Designing a minibinder for a Fulvivirga universal stress protein

Our target is a universal stress protein from Fulvivirga sp.

Target sequence: MSKELKIVFATDFTDAADNAIQYGIDFSKALAGNELECYLVHAYKHFVPYNNTPAIPVIENESLKEELKTRLAERSNELQELIDVTPIFKRGNVTEVLEEIVADKAPDLIIMGTRERSAFERMTLGTHTAEVIKKVNCPVLAIPLEAEFKKLKNNIYSRL

Starting binder, 64 residues: MSKEIKELQKFLALIIDLDEKEKKRYKKKAKKRLKKIKKNGPEKNRNLSVAMIALEHYISELEQ

Modelled complex:
Amino acid sequence: MSKELKIVFATDFTDAADNAIQYGIDFSKALAGNELECYLVHAYKHFVPYNNTPAIPVIENESLKEELKTRLAERSNELQELIDVTPIFKRGNVTEVLEEIVADKAPDLIIMGTRERSAFERMTLGTHTAEVIKKVNCPVLAIPLEAEFKKLKNNIYSRL
Amino acid sequence: MSKEIKELQKFLALIIDLDEKEKKRYKKKAKKRLKKIKKNGPEKNRNLSVAMIALEHYISELEQ
């Protein structure tokens, strides 16, 4: 079993995702110090018809795809100062992508942002977060936009 | 992995903006889940151990 704690951060490039990443880094470092193996994941699903003729295949929006891929790489580079992070740019909805990553990487924890402020086990979470929690076989820490990590003084984190 | 273990590890959401009645309700639910995790030997399943610690952290945030 790997000594490093494997953490997956999901991002849609919103402020909620940025806050969740910062919270998740702080939490993960409390758990394992610098013994972290991190992945920054963006799931993209953009499909734009080329035109309305039946003979023209439906294609992805390559300009948007390249923009999102670049943003993910830039965010990953910024985070290298804090964590050893590998970007993963994958086609699909977020639940499908995370299921694939769980199967491939066996992460210890998934961190994602939520715009919901009050939910536990939950029916008031946004549609994507609730689906991830329901379907993905890995713990999910859903972080509201305004949450701040405050490390506890007790020794709960050292039990890994 | 049993269905019970898979279910215990699936959900950890943080909640802010709770009034005192809601804090008490969610704290009670979180403590019940924590007891179930502890009965399943979390030291033998790293996902359960991570879920347990995250849940204890969450309970502490509700007590503020």

Every structure and binding outcome here comes from computer prediction, not from laboratory measurement.

If we give the binder F11→K, in its first helix, it is predicted to bind much worse. F11 rests against the target's L125 and I133, whereas lysine keeps only I133. A charged side chain is probably a poor cover for these greasy residues. The start remains our working design.

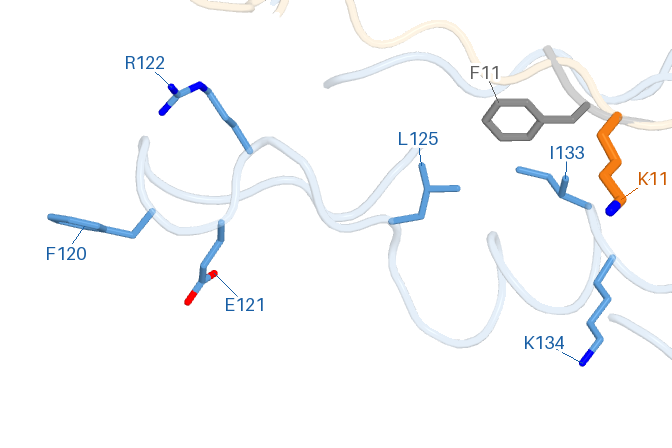
The F11→K swap near target L125 and I133, with the old side chain gray, the new one orange and target residues blue. Only one of the repeated predictions is pictured each time, with dashes for its possible hydrogen bonds; some don't hold up in repeat predictions, and the text doesn't count them.

For I53→W, in the third helix, the prediction is greatly weakened binding. Isoleucine nestles among the target's F27, L31, I156, Y157 and L160, and tryptophan retains just L31 and L160. Both are hydrophobic, so the trouble is probably the shape of the broad, rigid ring. We keep I53.

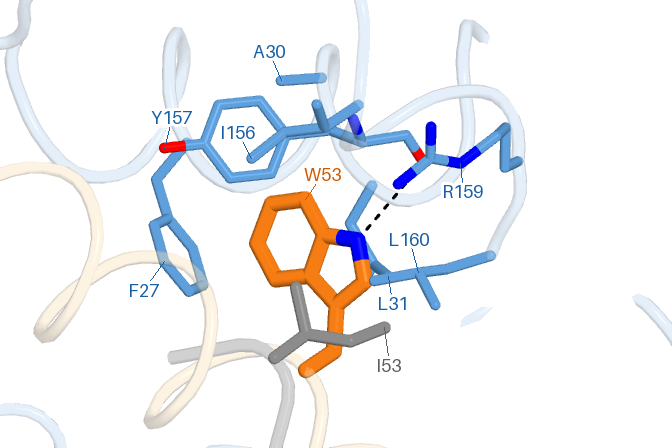
The I53→W swap among target F27, L31, I156, Y157 and L160.

Carrying E56→V, further along that helix, the binder is predicted to be badly impaired. E56 forms a salt bridge with target R159, which valine cannot do. That may explain the drop, but this candidate cannot be placed reliably on the target, so we have no new contacts to inspect. E56 stays.

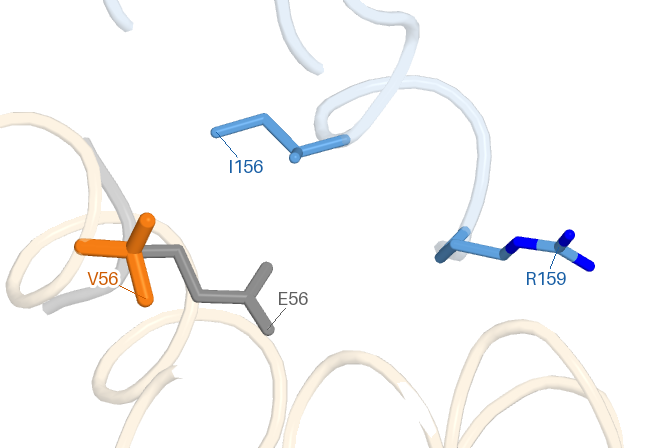
The E56→V swap beside target I156 and R159.

The expected effect of L12→F together with M52→D is a steep fall in binding. L12, in the first helix, lies against target L141 and makes backbone hydrogen bonds to V140 and A142. M52, in the third, only grazes target R159. No trustworthy complex emerges, and we cannot tell whether the larger ring or the new charge is responsible. We keep neither.

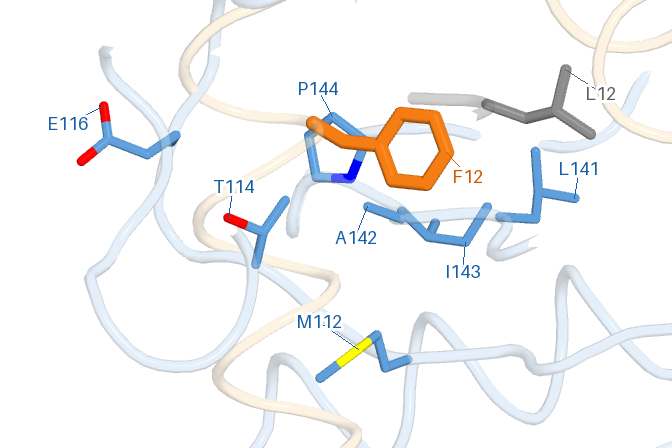
The L12→F swap near target L141 and A142, overlaid on the earlier design's pose.

Give the binder A30→L, in the second helix, and it is expected to bind far less well. Neither residue has a lasting target contact, yet the binder shifts, and its L14 leaves target I143. Perhaps the extra bulk disturbs the binder's own packing; the contacts alone do not say. We retain alanine.

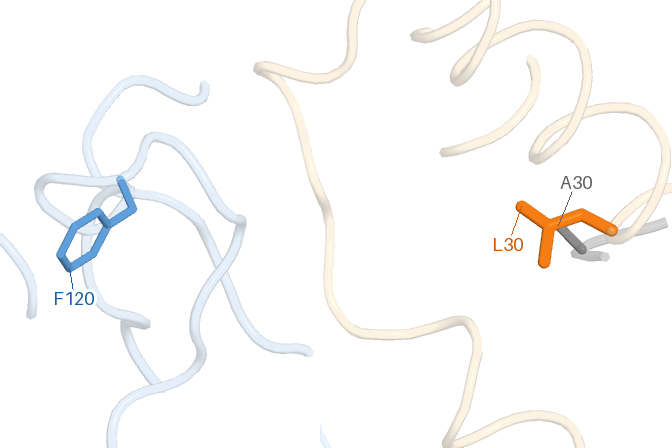
The A30→L swap, with target F120.

With D17→N and R46→E, the prediction is much weaker binding. D17, in a binder loop, pairs with target R117. R46, in the third helix, pairs with target D108 and hydrogen-bonds to the backbone of the target's S2, K3 and E4. Neutralizing one charge and reversing the other could each hurt, but the candidate has no dependable placement and the swaps come together. Both are dropped.

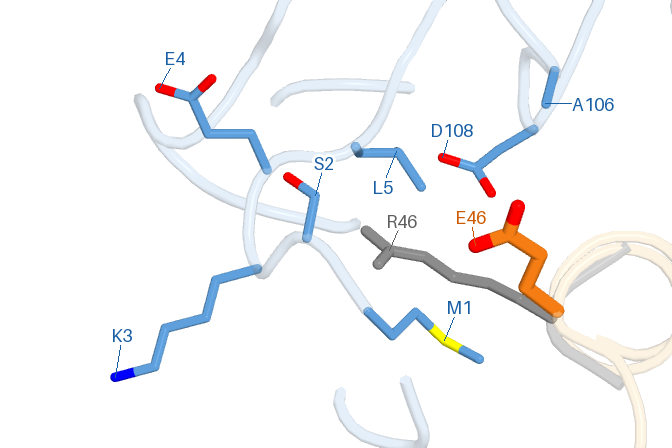
The R46→E swap near target S2, K3, E4 and D108, overlaid on the earlier design's pose.

Carrying R46→Q and V50→L, the binder is expected to be severely impaired. Glutamine hydrogen-bonds to target D108 but gives up the salt bridge and the backbone bonds. A turn along the helix, leucine trades valine's contact with target L109 for L31 and D108, keeping L160. The whole binder moves, and either swap could be the cause. The working design is unchanged.

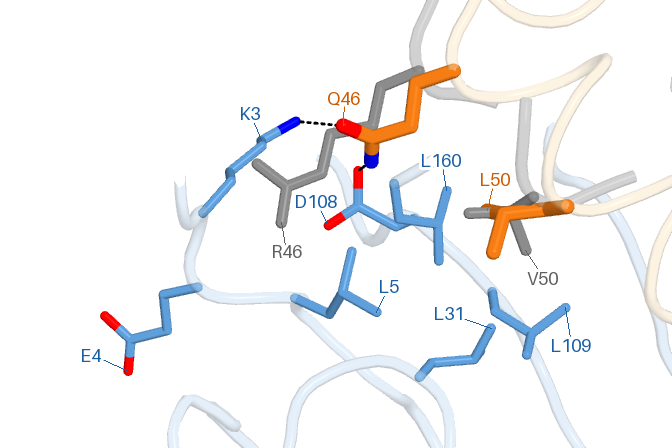
The R46→Q and V50→L swaps near target L5, L31, D108, L109 and L160.

The predicted effect of V50→I alone is improved binding. Isoleucine holds on to the target's L109 and L160 and also reaches L5, L31 and D108. It branches close to the backbone, as valine does, and its extra carbon may fill spare room in this largely greasy patch. This candidate becomes the working design.

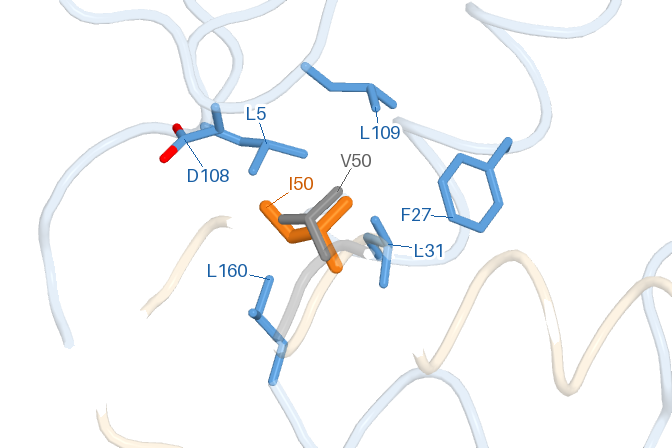
The V50→I swap among target L5, L31, D108, L109 and L160.

If we now add Q9→N and L18→Y, the binder is predicted to bind better. In the working design, Q9 in the first helix touches target I133 and V140 and hydrogen-bonds to the V140 backbone. Asparagine keeps that bond, adds one to the target's C138 backbone, and trades I133 for P139. Loop position 18 has no persistent target contact either way. The shorter amide may suit this exposed backbone, but we cannot separate its effect from the tyrosine's. Both go forward.

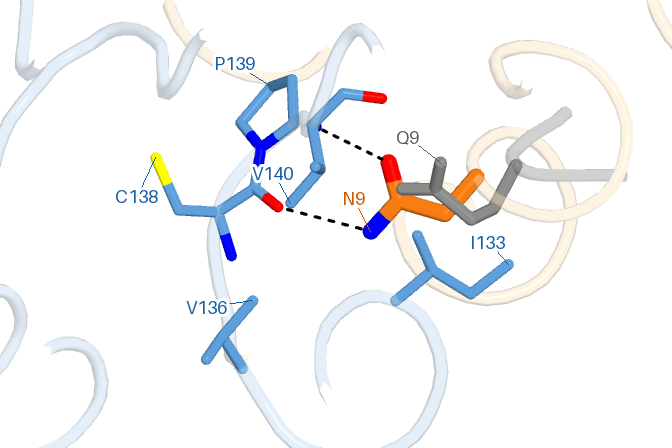
The Q9→N swap beside target C138, P139 and V140.

For I50→V, which restores the original residue, the prediction is stronger binding than the working design. Valine releases target L5 and D108 but keeps L31, L109 and L160. Elsewhere, binder A13 comes against target R122, and binder R46 bonds to the target's S2 backbone. Since isoleucine was favored earlier, the preferred size here seems to depend on the rest of the binder. We adopt V50, alongside N9 and Y18.

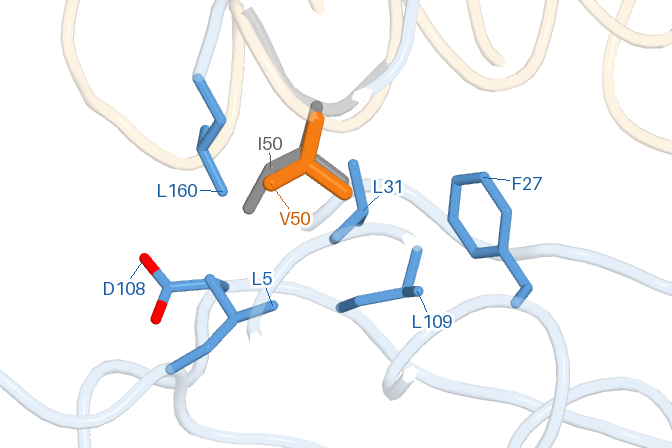
The I50→V swap among target L5, L31, D108, L109 and L160.

Carrying A54→I, in the third helix, the binder is predicted to fare far worse. Both residues touch target F27, but binder L12 now loses target L141, and binder A13 loses target R122. The larger side chain may act as a wedge, unsettling contacts some way off. A54 stays.

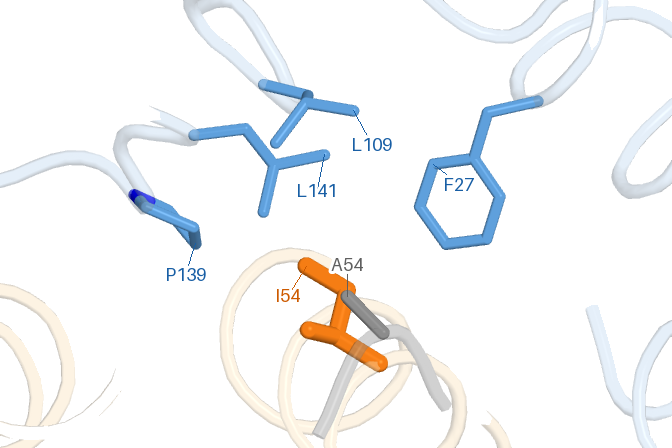
The A54→I swap near target F27, L109, P139 and L141.

The expected effect of K31→Y, in the second helix, is little change in binding. Neither lysine nor tyrosine engages the target consistently, which probably explains why such different chemistry is tolerated. We stay with K31.

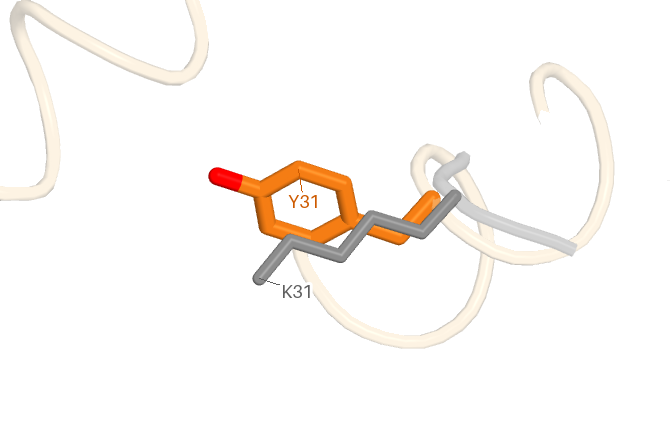
The K31→Y swap, with no target residue near enough to draw.

Give the binder K6→R, in the first helix, and it is predicted to bind about as well as before. The positive charge is preserved, and in the present arrangement neither side chain holds a target contact. The working design stands.

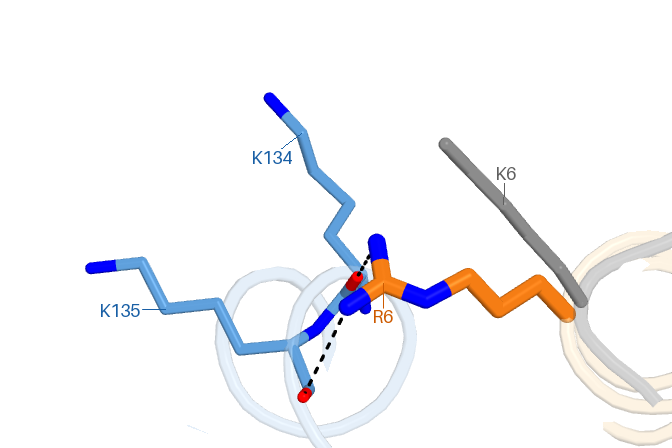
The K6→R swap, with target K134 and K135.

With L12→H, the computed outcome is sharply weakened binding. Leucine lies against target L141 and makes a backbone hydrogen bond with A142. Histidine loses both and merely brushes target V140, while the neighboring binder A13 lets go of target R122. A polar ring seems ill suited to seating this stretch against the target's strand. We keep leucine.

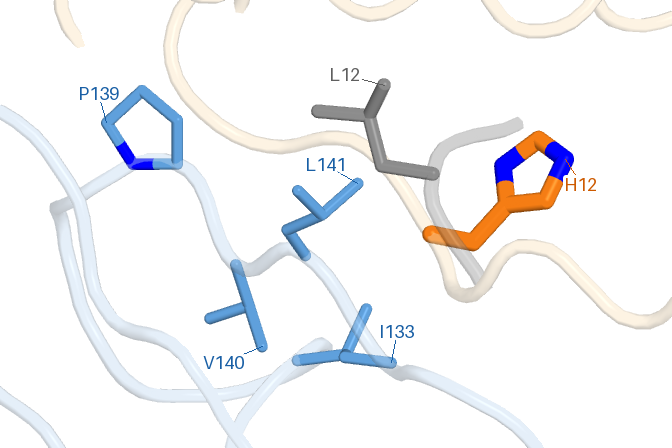
The L12→H swap near target I133, P139, V140 and L141.

Carrying A13→Y and A54→I, the binder is expected to be heavily impaired. In the loop, tyrosine touches target A142 in place of alanine's contact and backbone bond with R122. I54 meets target F27 and L109, and binder L12 again loses target L141. Because A54→I alone already brings a large predicted drop, this tells us little about the tyrosine. Neither is retained.

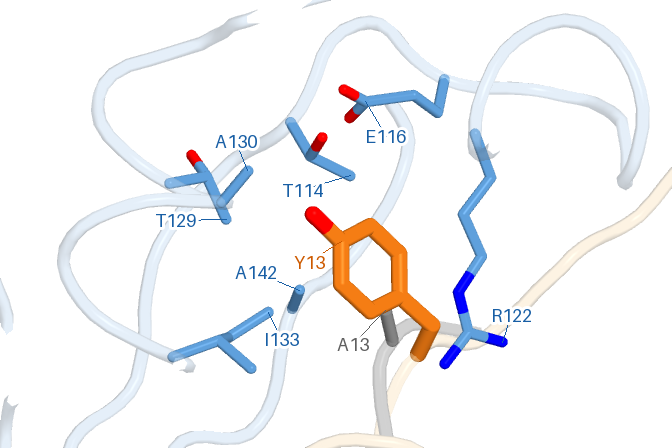
The A13→Y swap near target R122 and A142.

The predicted effect of I16→D, in the same loop, is a large loss of binding. I16 sits against target R117 and P144 and makes a backbone hydrogen bond with R117. The aspartate candidate finds no convincing position. Plausibly it sacrifices hydrophobic contact and brings a negative charge too near target E146. I16 stays.

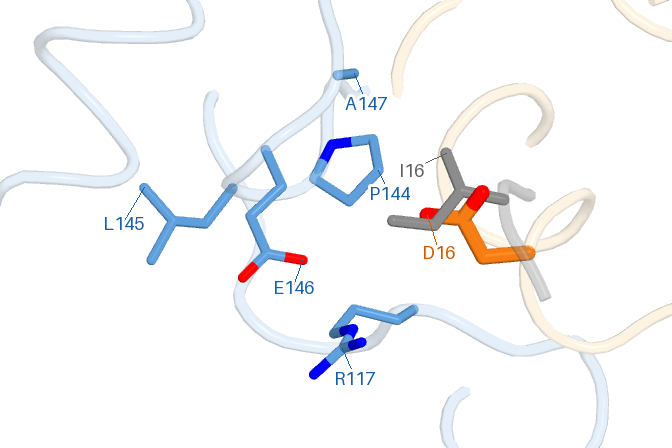
The I16→D swap near target R117, P144 and E146, overlaid on the earlier design's pose.

Our best design overall differs from the start only by Q9→N and L18→Y. Its modelled interface is confident, and it is predicted to bind far better than the start.

Final sequence: MSKEIKELNKFLALIIDYDEKEKKRYKKKAKKRLKKIKKNGPEKNRNLSVAMIALEHYISELEQ

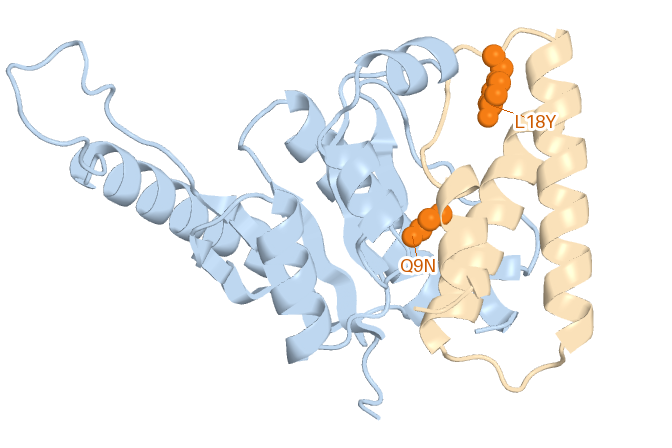
The whole final complex, with the target pale blue, the binder pale orange and the side chains that differ from the start as orange spheres.

So what does this target want? Along the binder's first helix and following loop, the predictions favor backbone hydrogen bonds supported by well-fitted hydrophobic side chains. N9, tested only with Y18, bonds to the backbone of target C138 and V140. Binder L12 and L14 pair with target A142, and binder I16 and D17 hold target R117. Keeping F11, L12 and I16 is favored over the charged or polar replacements tried.

On the third helix, the predictions favor modest hydrophobic residues facing the target's F27, L31, L109 and L160: valine or, depending on context, isoleucine at binder position 50, isoleucine at 53 and alanine at 54. Complementary charges flank them, with binder R46 meeting target D108 and binder E56 meeting target R159, though only E56 was changed alone.

The predictions argue against removing those charges and against adding bulk at binder positions 53 and 54, or even at 30, which has no lasting target contact. They favor a side chain that fits its site while leaving the rest of the interface seated.